# Shaping a minibinder for a heavy-metal-associated domain

The target is a heavy-metal-associated domain-containing protein from Bacillaceae, possibly just one domain of it: MSELSLHVKGMKCEECVQTVETALSQVAGIERALADYKSGFVKIEYNGYNLNENEIVNTIVQTGYIVSTEGINYS

The starting design is a 77-residue minibinder: SRIRRITFGLLDLMENTIIELRAVIAAGRSGAARRRIRQLRKIIATAIENLRITIAALSGKDRRDAQNRFDSLKAQL

Computed backbone of the complex, before any changes:
């Protein structure tokens, strides 16, 4: 199980977080998405090598938020 | 590079969103259509904001290519 961490600007409430988490949970390869509007971090747990980073970024943009590209980290 | 992949992926999103916007506008003026148009315009605006950031982080040919495509897509709005 691997983890991707993103910094996302513009999330300001629990509803914002739920919208992002719900949208990300529908992306192929994602096991779990956890967002924290206070820190702005979104943690994504995924399997192996089939994660589509562009789909993740596009999903967050489609929900109305800005992805900080300097904060994209794998672990 | 990661920033290159993200930038060109966002350009694809912007382009596909413009295509859908035009199709929804052409299809009619229902309440559902008006809501979808508003949603699609918001997605485009957000993509534009993200693209300004990611294009600025590119250099050389990649930056020029991305900027040119971005300008072309903006002209379609």
């Amino acid at each position: 199980m691997s983890e991707l961490s993103l910094h996302v600007k513009g999330m300001k409430c629990e509803e914002c977080v739920q919208t992002v988490e719900t949208a990300l949970s529908q992306v192929a390869g994602i096991e779990r998405a956890l967002a924290d509007y206070k820190s702005g971090f979104v943690k994504i747990e995924y399997n192996g090598y089939n994660l589509n980073e562009n789909e993740i970024v596009n999903t967050i943009v489609q929900t109305g938020y800005i992805v900080s590209t300097e904060g994209i980290n794998y672990s | 590079s990661r920033i290159r992949r993200i930038t060109f992926g966002l350009l694809d999103l912007m382009e596909n969103t413009i295509i859908e916007l035009r199709a929804v506008i052409a299809a009619g003026r229902s309440g559902a259509a008006r809501r979808r148009i508003r949603q699609l315009r918001k997605i485009i605006a957000t993509a534009i904001e993200n693209l300004r950031i990611t294009i600025a982080a590119l250099s050389g040919k990649d930056r020029r290519d991305a900027q040119n495509r971005f300008d072309s897509l903006k002209a379609q709005l």

The site spans a target helix carrying Glu53, Asn54, Val57, Asn58, Val61 and Gln62, the loop from Gly64 to Thr69, and a strand bearing Ile72 and Tyr74. The binder's first helix lies mainly along the target helix, while its second meets that helix's end and the loop. All structures and binding outcomes here are computer predictions, not measurements. Each design applies swaps to the running best, initially the starting binder.

## Helix 2 and the target loop

The first design combines I43N and T46A. Binder Ile43 rests on target Gln62, and Thr46 on target Val61 and Gly64. Affinity is expected to stay about the same, so neither swap is kept. Asn43 only grazes Gln62, and Ala46 retains Val61 alone, suggesting some tolerance at this edge.

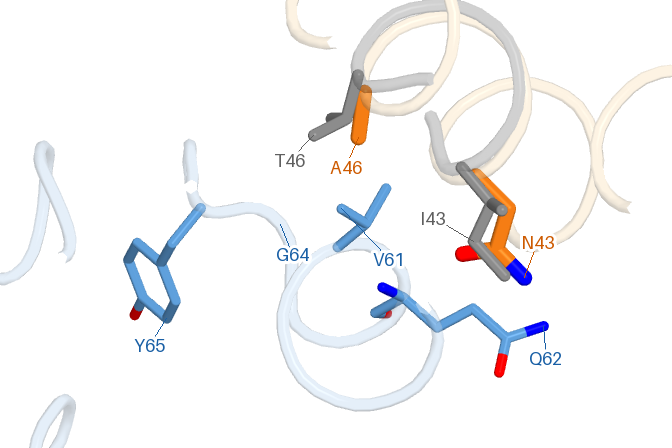
T46A and I43N near target Val61, Gln62 and Gly64, with old side chains gray, new ones orange and target residues blue. Here and below, any dashes link polar atoms that lie close in one sampled model; some don't hold up in repeat predictions, and the text doesn't count them.

Next come I6W and N50I. Binder Ile6 touches target Val57 and Thr69, while Asn50 meets target Val61 and Ile66 and hydrogen-bonds to the Val67 backbone. The pair is expected to reduce affinity sharply. No reliable binding arrangement emerges: tryptophan may be too bulky, and isoleucine's side chain cannot hydrogen-bond.

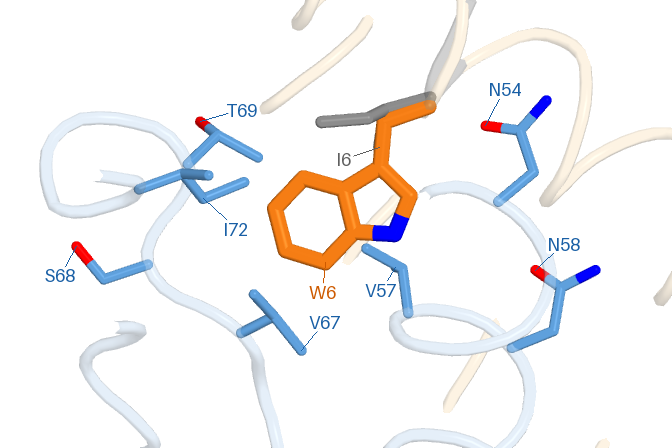
I6W laid onto the earlier design's pose, near target Val57, Thr69 and Ile72.

I43S and N50H replace the isoleucine on target Gln62 and the asparagine bonded to target Val67. This design is expected to enhance affinity greatly and becomes the running best. Ser43 hydrogen-bonds to the Gln62 backbone, while His50 keeps the asparagine's contacts and adds packing against Val67. Either could account for the gain.

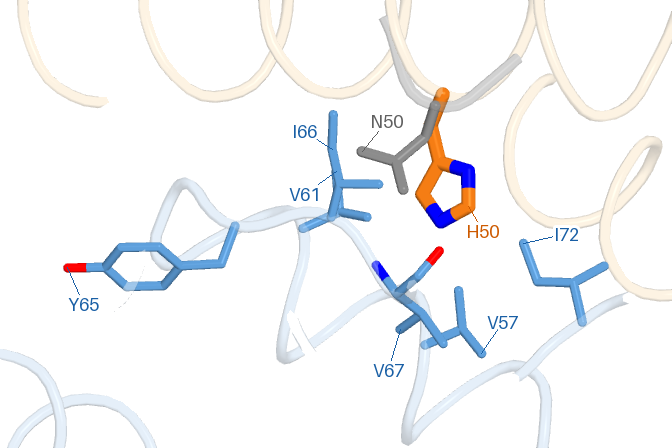
N50H beside target Val61, Ile66 and Val67.

S43I replaces the serine bonded to target Gln62, alongside D71N in helix 3, which has no lasting target contact. Together they are expected to reduce affinity. Ile43 leans on Gln62 again without the backbone bond, the likelier cause of the drop.

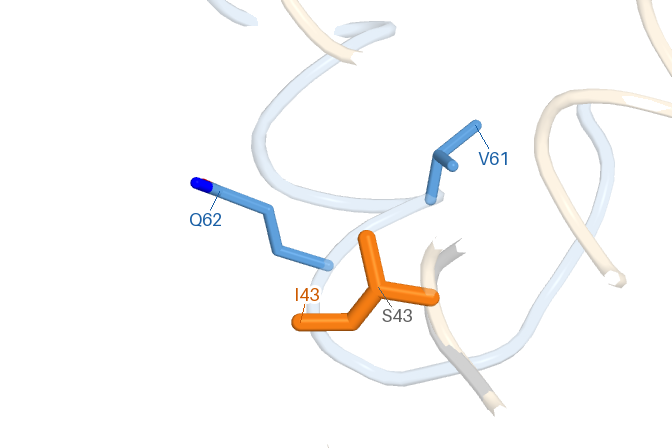
S43I beside target Val61 and Gln62.

The same S43I swap by target Gln62 now accompanies T54W, at a threonine with no steady partner. Again, the design is expected to reduce affinity. Trp54 bonds to the target's Val67 backbone and lies against Val67 and Thr69. Losses may outweigh this: the serine's bond goes, as do binder Gly9's bond to target Asn58 and binder Thr46's contact with target Tyr65.

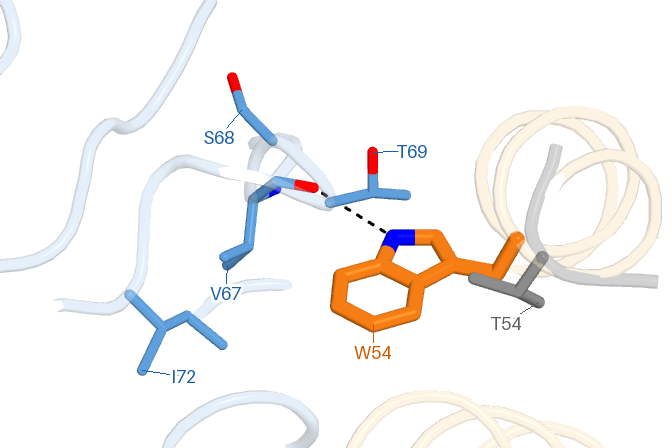
T54W near target Val67, Thr69 and Ile72.

## Facing the target helix

R2G replaces an arginine salt-bridged to target Glu53, and A47P an alanine that skims target Val61. A large reduction in affinity is expected, and the binder cannot be placed with confidence. Glycine gives up the charge pairing, and proline probably disrupts helix 2.

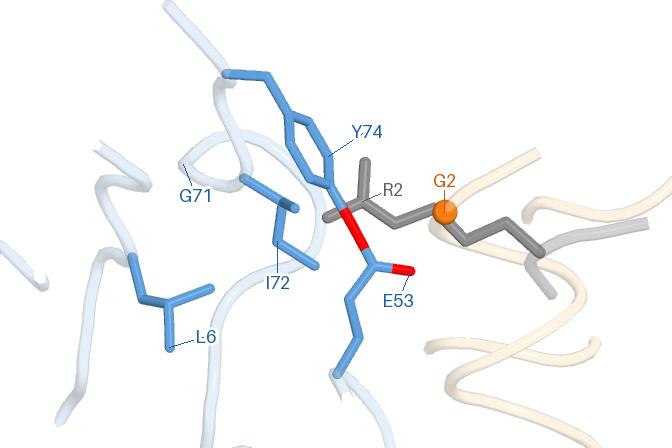
R2G near target Glu53, Ile72 and Tyr74.

I6V, L13E and H50F arrive together. Binder Ile6 touches target Val57, Leu13 spans target Asn58, Val61 and Gln62, and His50 bonds to target Val67. The trio is expected to reduce affinity severely, leaving the complex uncertain. Glutamate may be costly to bury beside Val61, and phenylalanine lacks histidine's hydrogen-bonding nitrogens.

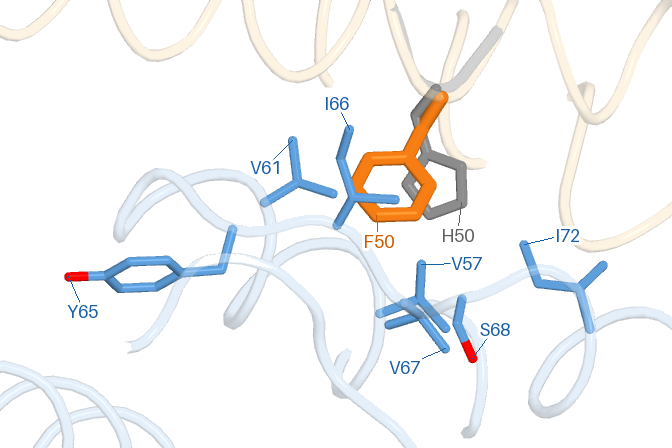
H50F laid onto the earlier design's pose, near target Val61, Ile66 and Val67.

L10A changes a leucine resting on target Val61, while I53L alters a binder position without steady contact. These swaps are expected to reduce affinity greatly. There is no dependable pose to inspect, but alanine plausibly leaves a gap over the target's hydrophobic patch.

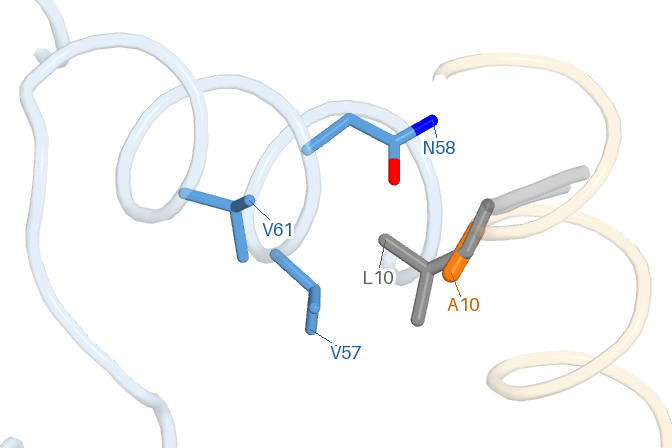
L10A facing target Val57, Asn58 and Val61.

Another design pairs R5Q with L13T. Binder Arg5 makes a backbone hydrogen bond with target Asn54, and Leu13 covers target Asn58, Val61 and Gln62. Expected affinity is much reduced, with no convincing docked structure. Threonine is shorter and less suited to helices than leucine, and removing positive charge near target Glu53 may also hurt.

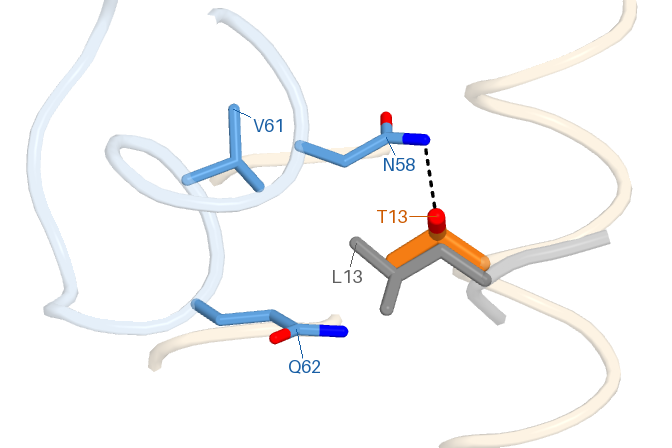
L13T facing target Asn58, Val61 and Gln62.

## From the loop to the target's Val61

E15Q, H50N and T54W follow. Of the old binder residues, only His50 steadily engages the target, at Val61, Ile66 and Val67. The combination is expected to enhance affinity greatly, making it the running best. Asn50 bonds to the backbones of target Tyr65 and Val67. Trp54 also bonds to the Val67 backbone and spreads across target Val67, Thr69 and Ile72, while binder Ser43 loses its bond to target Gln62. The amide and indole probably suit the loop by satisfying its polar backbone and covering nonpolar surface, though no single swap can take the credit.

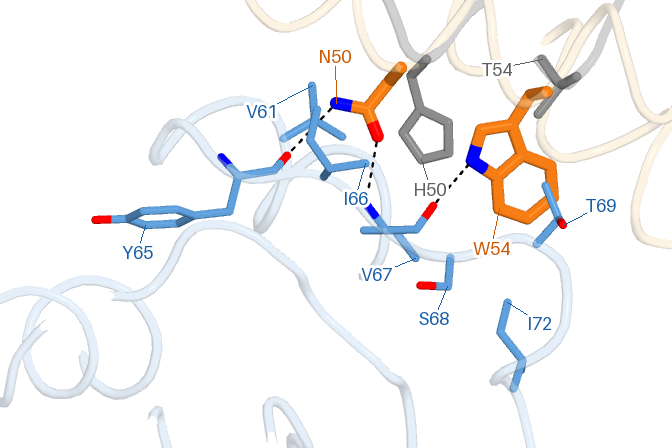
H50N and T54W along target Tyr65, Val67, Thr69 and Ile72.

R2E, I6V and T46V alter the binder's contacts with target Glu53 and Ile72, with Val57, and with Val61 and Gly64, respectively. They are expected to reduce affinity. Both valines keep the old partners, and Val6 adds target Glu53, but Glu2 hardly reaches Glu53 or Ile72. Trading a salt bridge for like charges is the likeliest problem.

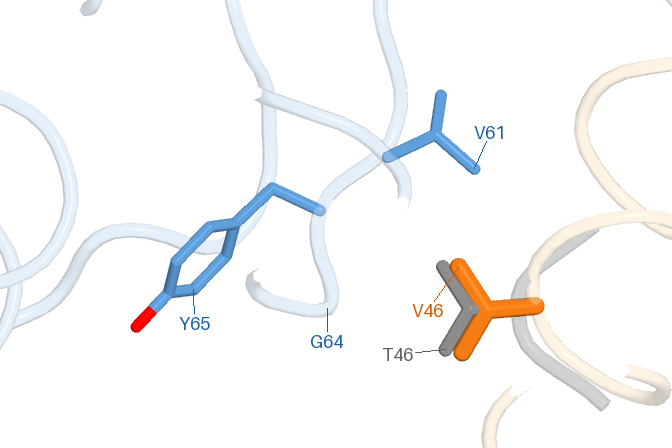
T46V near target Val61, Gly64 and Tyr65.

G9L replaces a glycine whose backbone bonds to target Asn58, and A47Q the alanine brushing target Val61. The design is expected to reduce affinity steeply. Leu9 meets target Asn54, Gln47 still only brushes Val61, and binder Leu13 loses Val61, although binder Arg2 gains target Tyr74. Added bulk may disturb how the helices sit together.

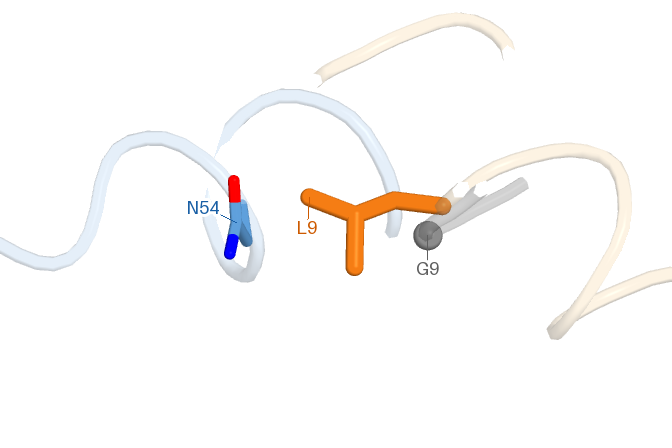
G9L beside target Asn54.

S43I returns with A47I. Binder Ser43 now has no steady partner, and Ala47 scarcely reaches target Val61. The pair is expected to enhance affinity and joins the running best. Ile43 settles on target Gln62 and Ile47 on Val61, although binder Gly9 loses its bond to target Asn58 and binder Leu13 leaves Val61. The hydrophobic packing probably helps, and the serine may be dispensable once its hydrogen bond is gone.

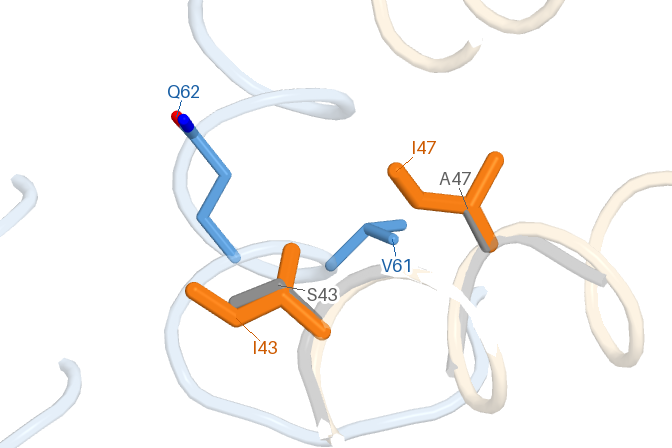
A47I and S43I beside target Val61 and Gln62.

## The hydrophobic patch and its rim

I3V trims an isoleucine that grazes target Thr69, and E49Q neutralizes a glutamate lying on target Ile66. Expected affinity is essentially unchanged, and the running best stands. Val3 has no steady contact, while Gln49 keeps Ile66, so that contact seems not to need a charge.

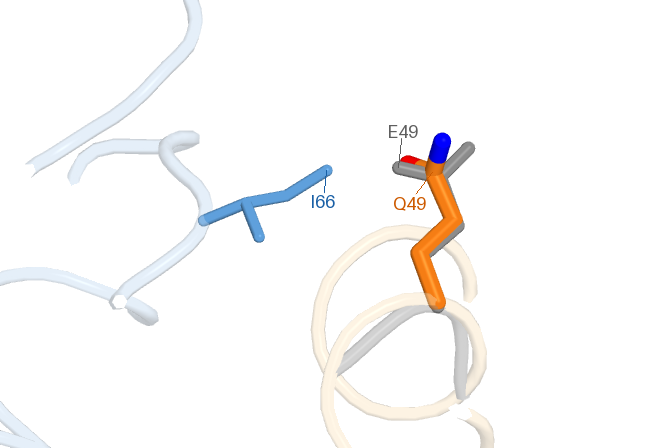
E49Q beside target Ile66.

R2M, I6K and I47Y replace the arginine bonded to target Glu53 and Ile72 and the isoleucines on target Val57 and Val61. This set is expected to reduce affinity drastically, and no trustworthy pose results. A lost salt bridge, a buried lysine and an oversized ring could each contribute.

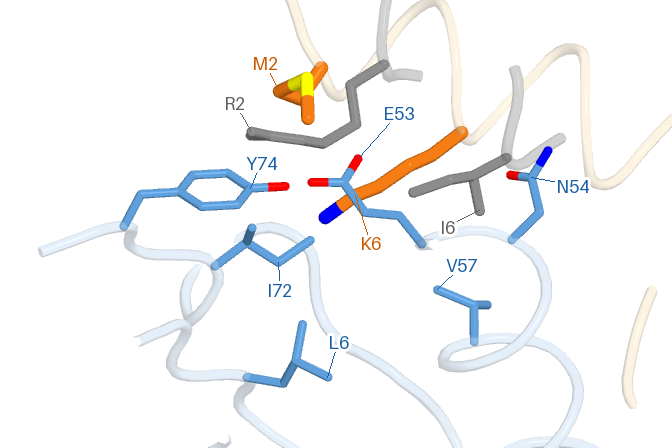
I6K and R2M near target Glu53, Val57 and Ile72.

I47L and N50T change the isoleucine on target Val61 and the asparagine bonded to target Tyr65 and Val67. Reduced affinity is expected. Leu47 keeps Val61 and Thr50 keeps the Val67 bond, but the Tyr65 bond disappears. Nearby contacts rearrange, with binder Trp54 no longer packed against Val67. Threonine may be too short to bridge the loop.

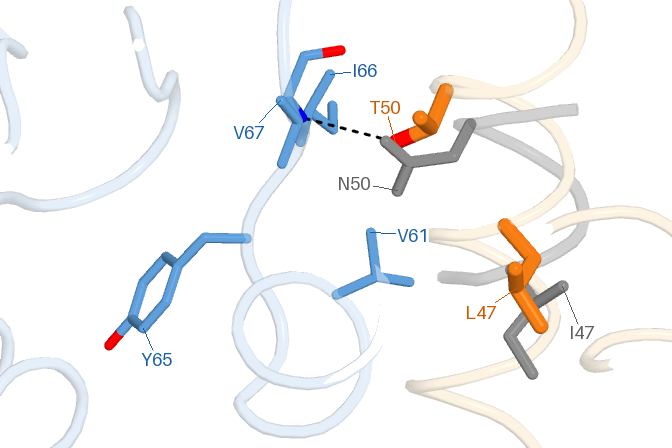
N50T and I47L near target Val61, Tyr65 and Val67.

Q15E and R52E both affect binder residues without steady target contacts. They are expected to reduce affinity greatly. Neither glutamate engages the target, but the pose shifts and binder Thr46 loses target Tyr65. The contacts do not explain so large a drop, though added negative charge might matter.

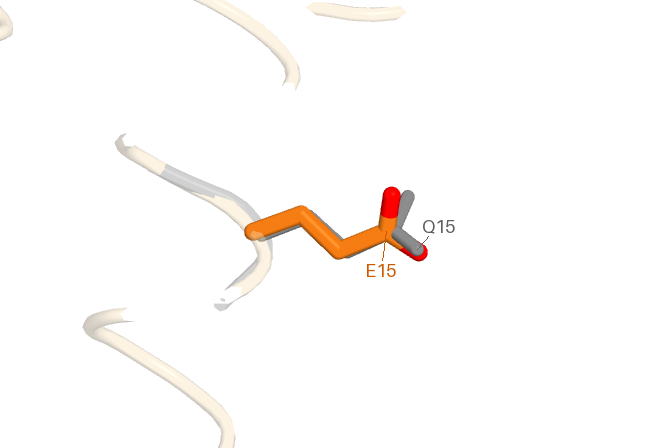
Q15E with the old binder laid onto the new pose, and no target residue close enough to draw.

I6H and I53E replace binder isoleucines, the first on target Val57 and the second just reaching target Ile66 and Thr69. The design is expected to reduce affinity. His6 keeps Val57, touches target Glu53 and bonds to target Asn54, while the new glutamate pairs with target Lys9. However, binder Arg2 picks up target Tyr74 and loses its salt bridge to target Glu53, which may outweigh those gains.

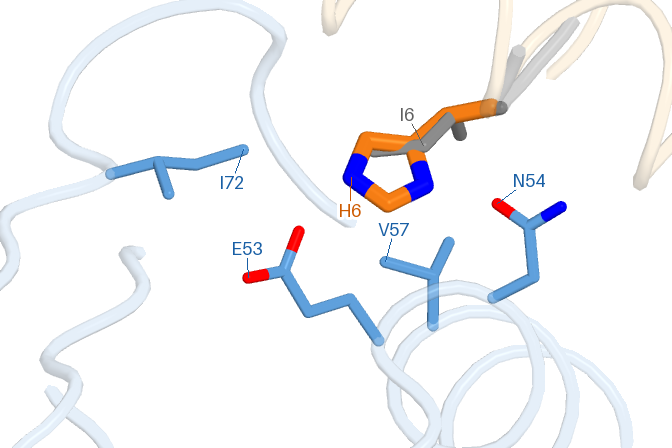
I6H among target Glu53, Asn54 and Val57.

I3T changes the isoleucine skimming target Thr69, and N50D the asparagine bonded to target Tyr65 and Val67. These swaps are expected to reduce affinity sharply. Thr3 has no steady partner, and Asp50 keeps the Val67 bond but loses Tyr65. Packing also lapses between binder Arg2 and target Glu53, and between binder Glu49 and target Ile66. A likely cause is that aspartate's charged side chain cannot donate a hydrogen bond to a backbone carbonyl.

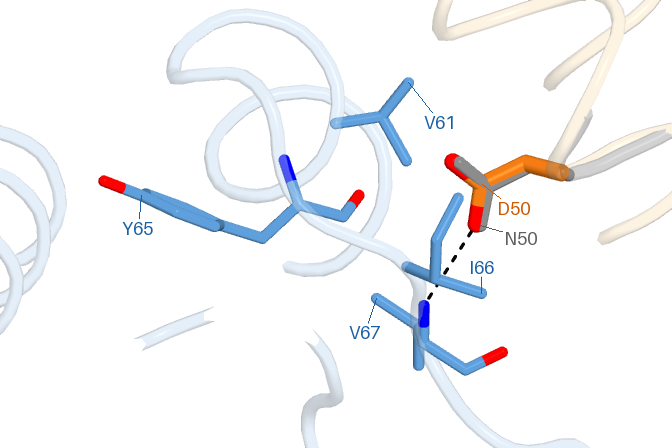
N50D beside target Tyr65, Ile66 and Val67.

## The whole interface

The best design overall is: SRIRRITFGLLDLMQNTIIELRAVIAAGRSGAARRRIRQLRKIIATIIENLRIWIAALSGKDRRDAQNRFDSLKAQL

It differs from the start by E15Q, A47I and T54W, with positions 43 and 50 back at their original residues. Together these swaps are expected to enhance affinity greatly, and the interface is predicted with confidence.

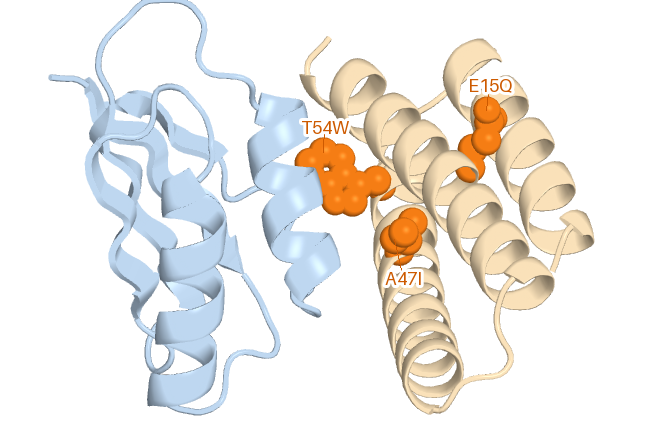
The final complex, with the target pale blue, the binder pale orange and side chains that differ from the start as orange spheres.

The predictions favor a binder that hydrogen-bonds to the target loop's backbone. Binder Asn50 bridges target Tyr65 and Val67, while binder Trp54 bonds to Val67 and covers the surface out to target Ile72. Histidine at position 50 also features in an improved design, whereas designs with isoleucine, phenylalanine, threonine or aspartate there fall back.

Over the target helix, they favor medium-sized hydrophobic side chains: Ile6 on target Val57, Leu10 and Ile47 on target Val61, and Leu13 on target Asn58 and Gln62. Positive charge belongs opposite target Glu53, supplied by binder Arg2 and Arg5. Binder positions 46 and 49 look more tolerant, and the choice of serine or isoleucine at 43 seems to depend on its neighbors.

Because every design changes several residues, the cautions are inferences. The predictions argue against proline in helix 2, bulk at position 9, large or charged residues at 6, small or polar replacements for the leucines at 10 and 13, and added negative charge on the binder.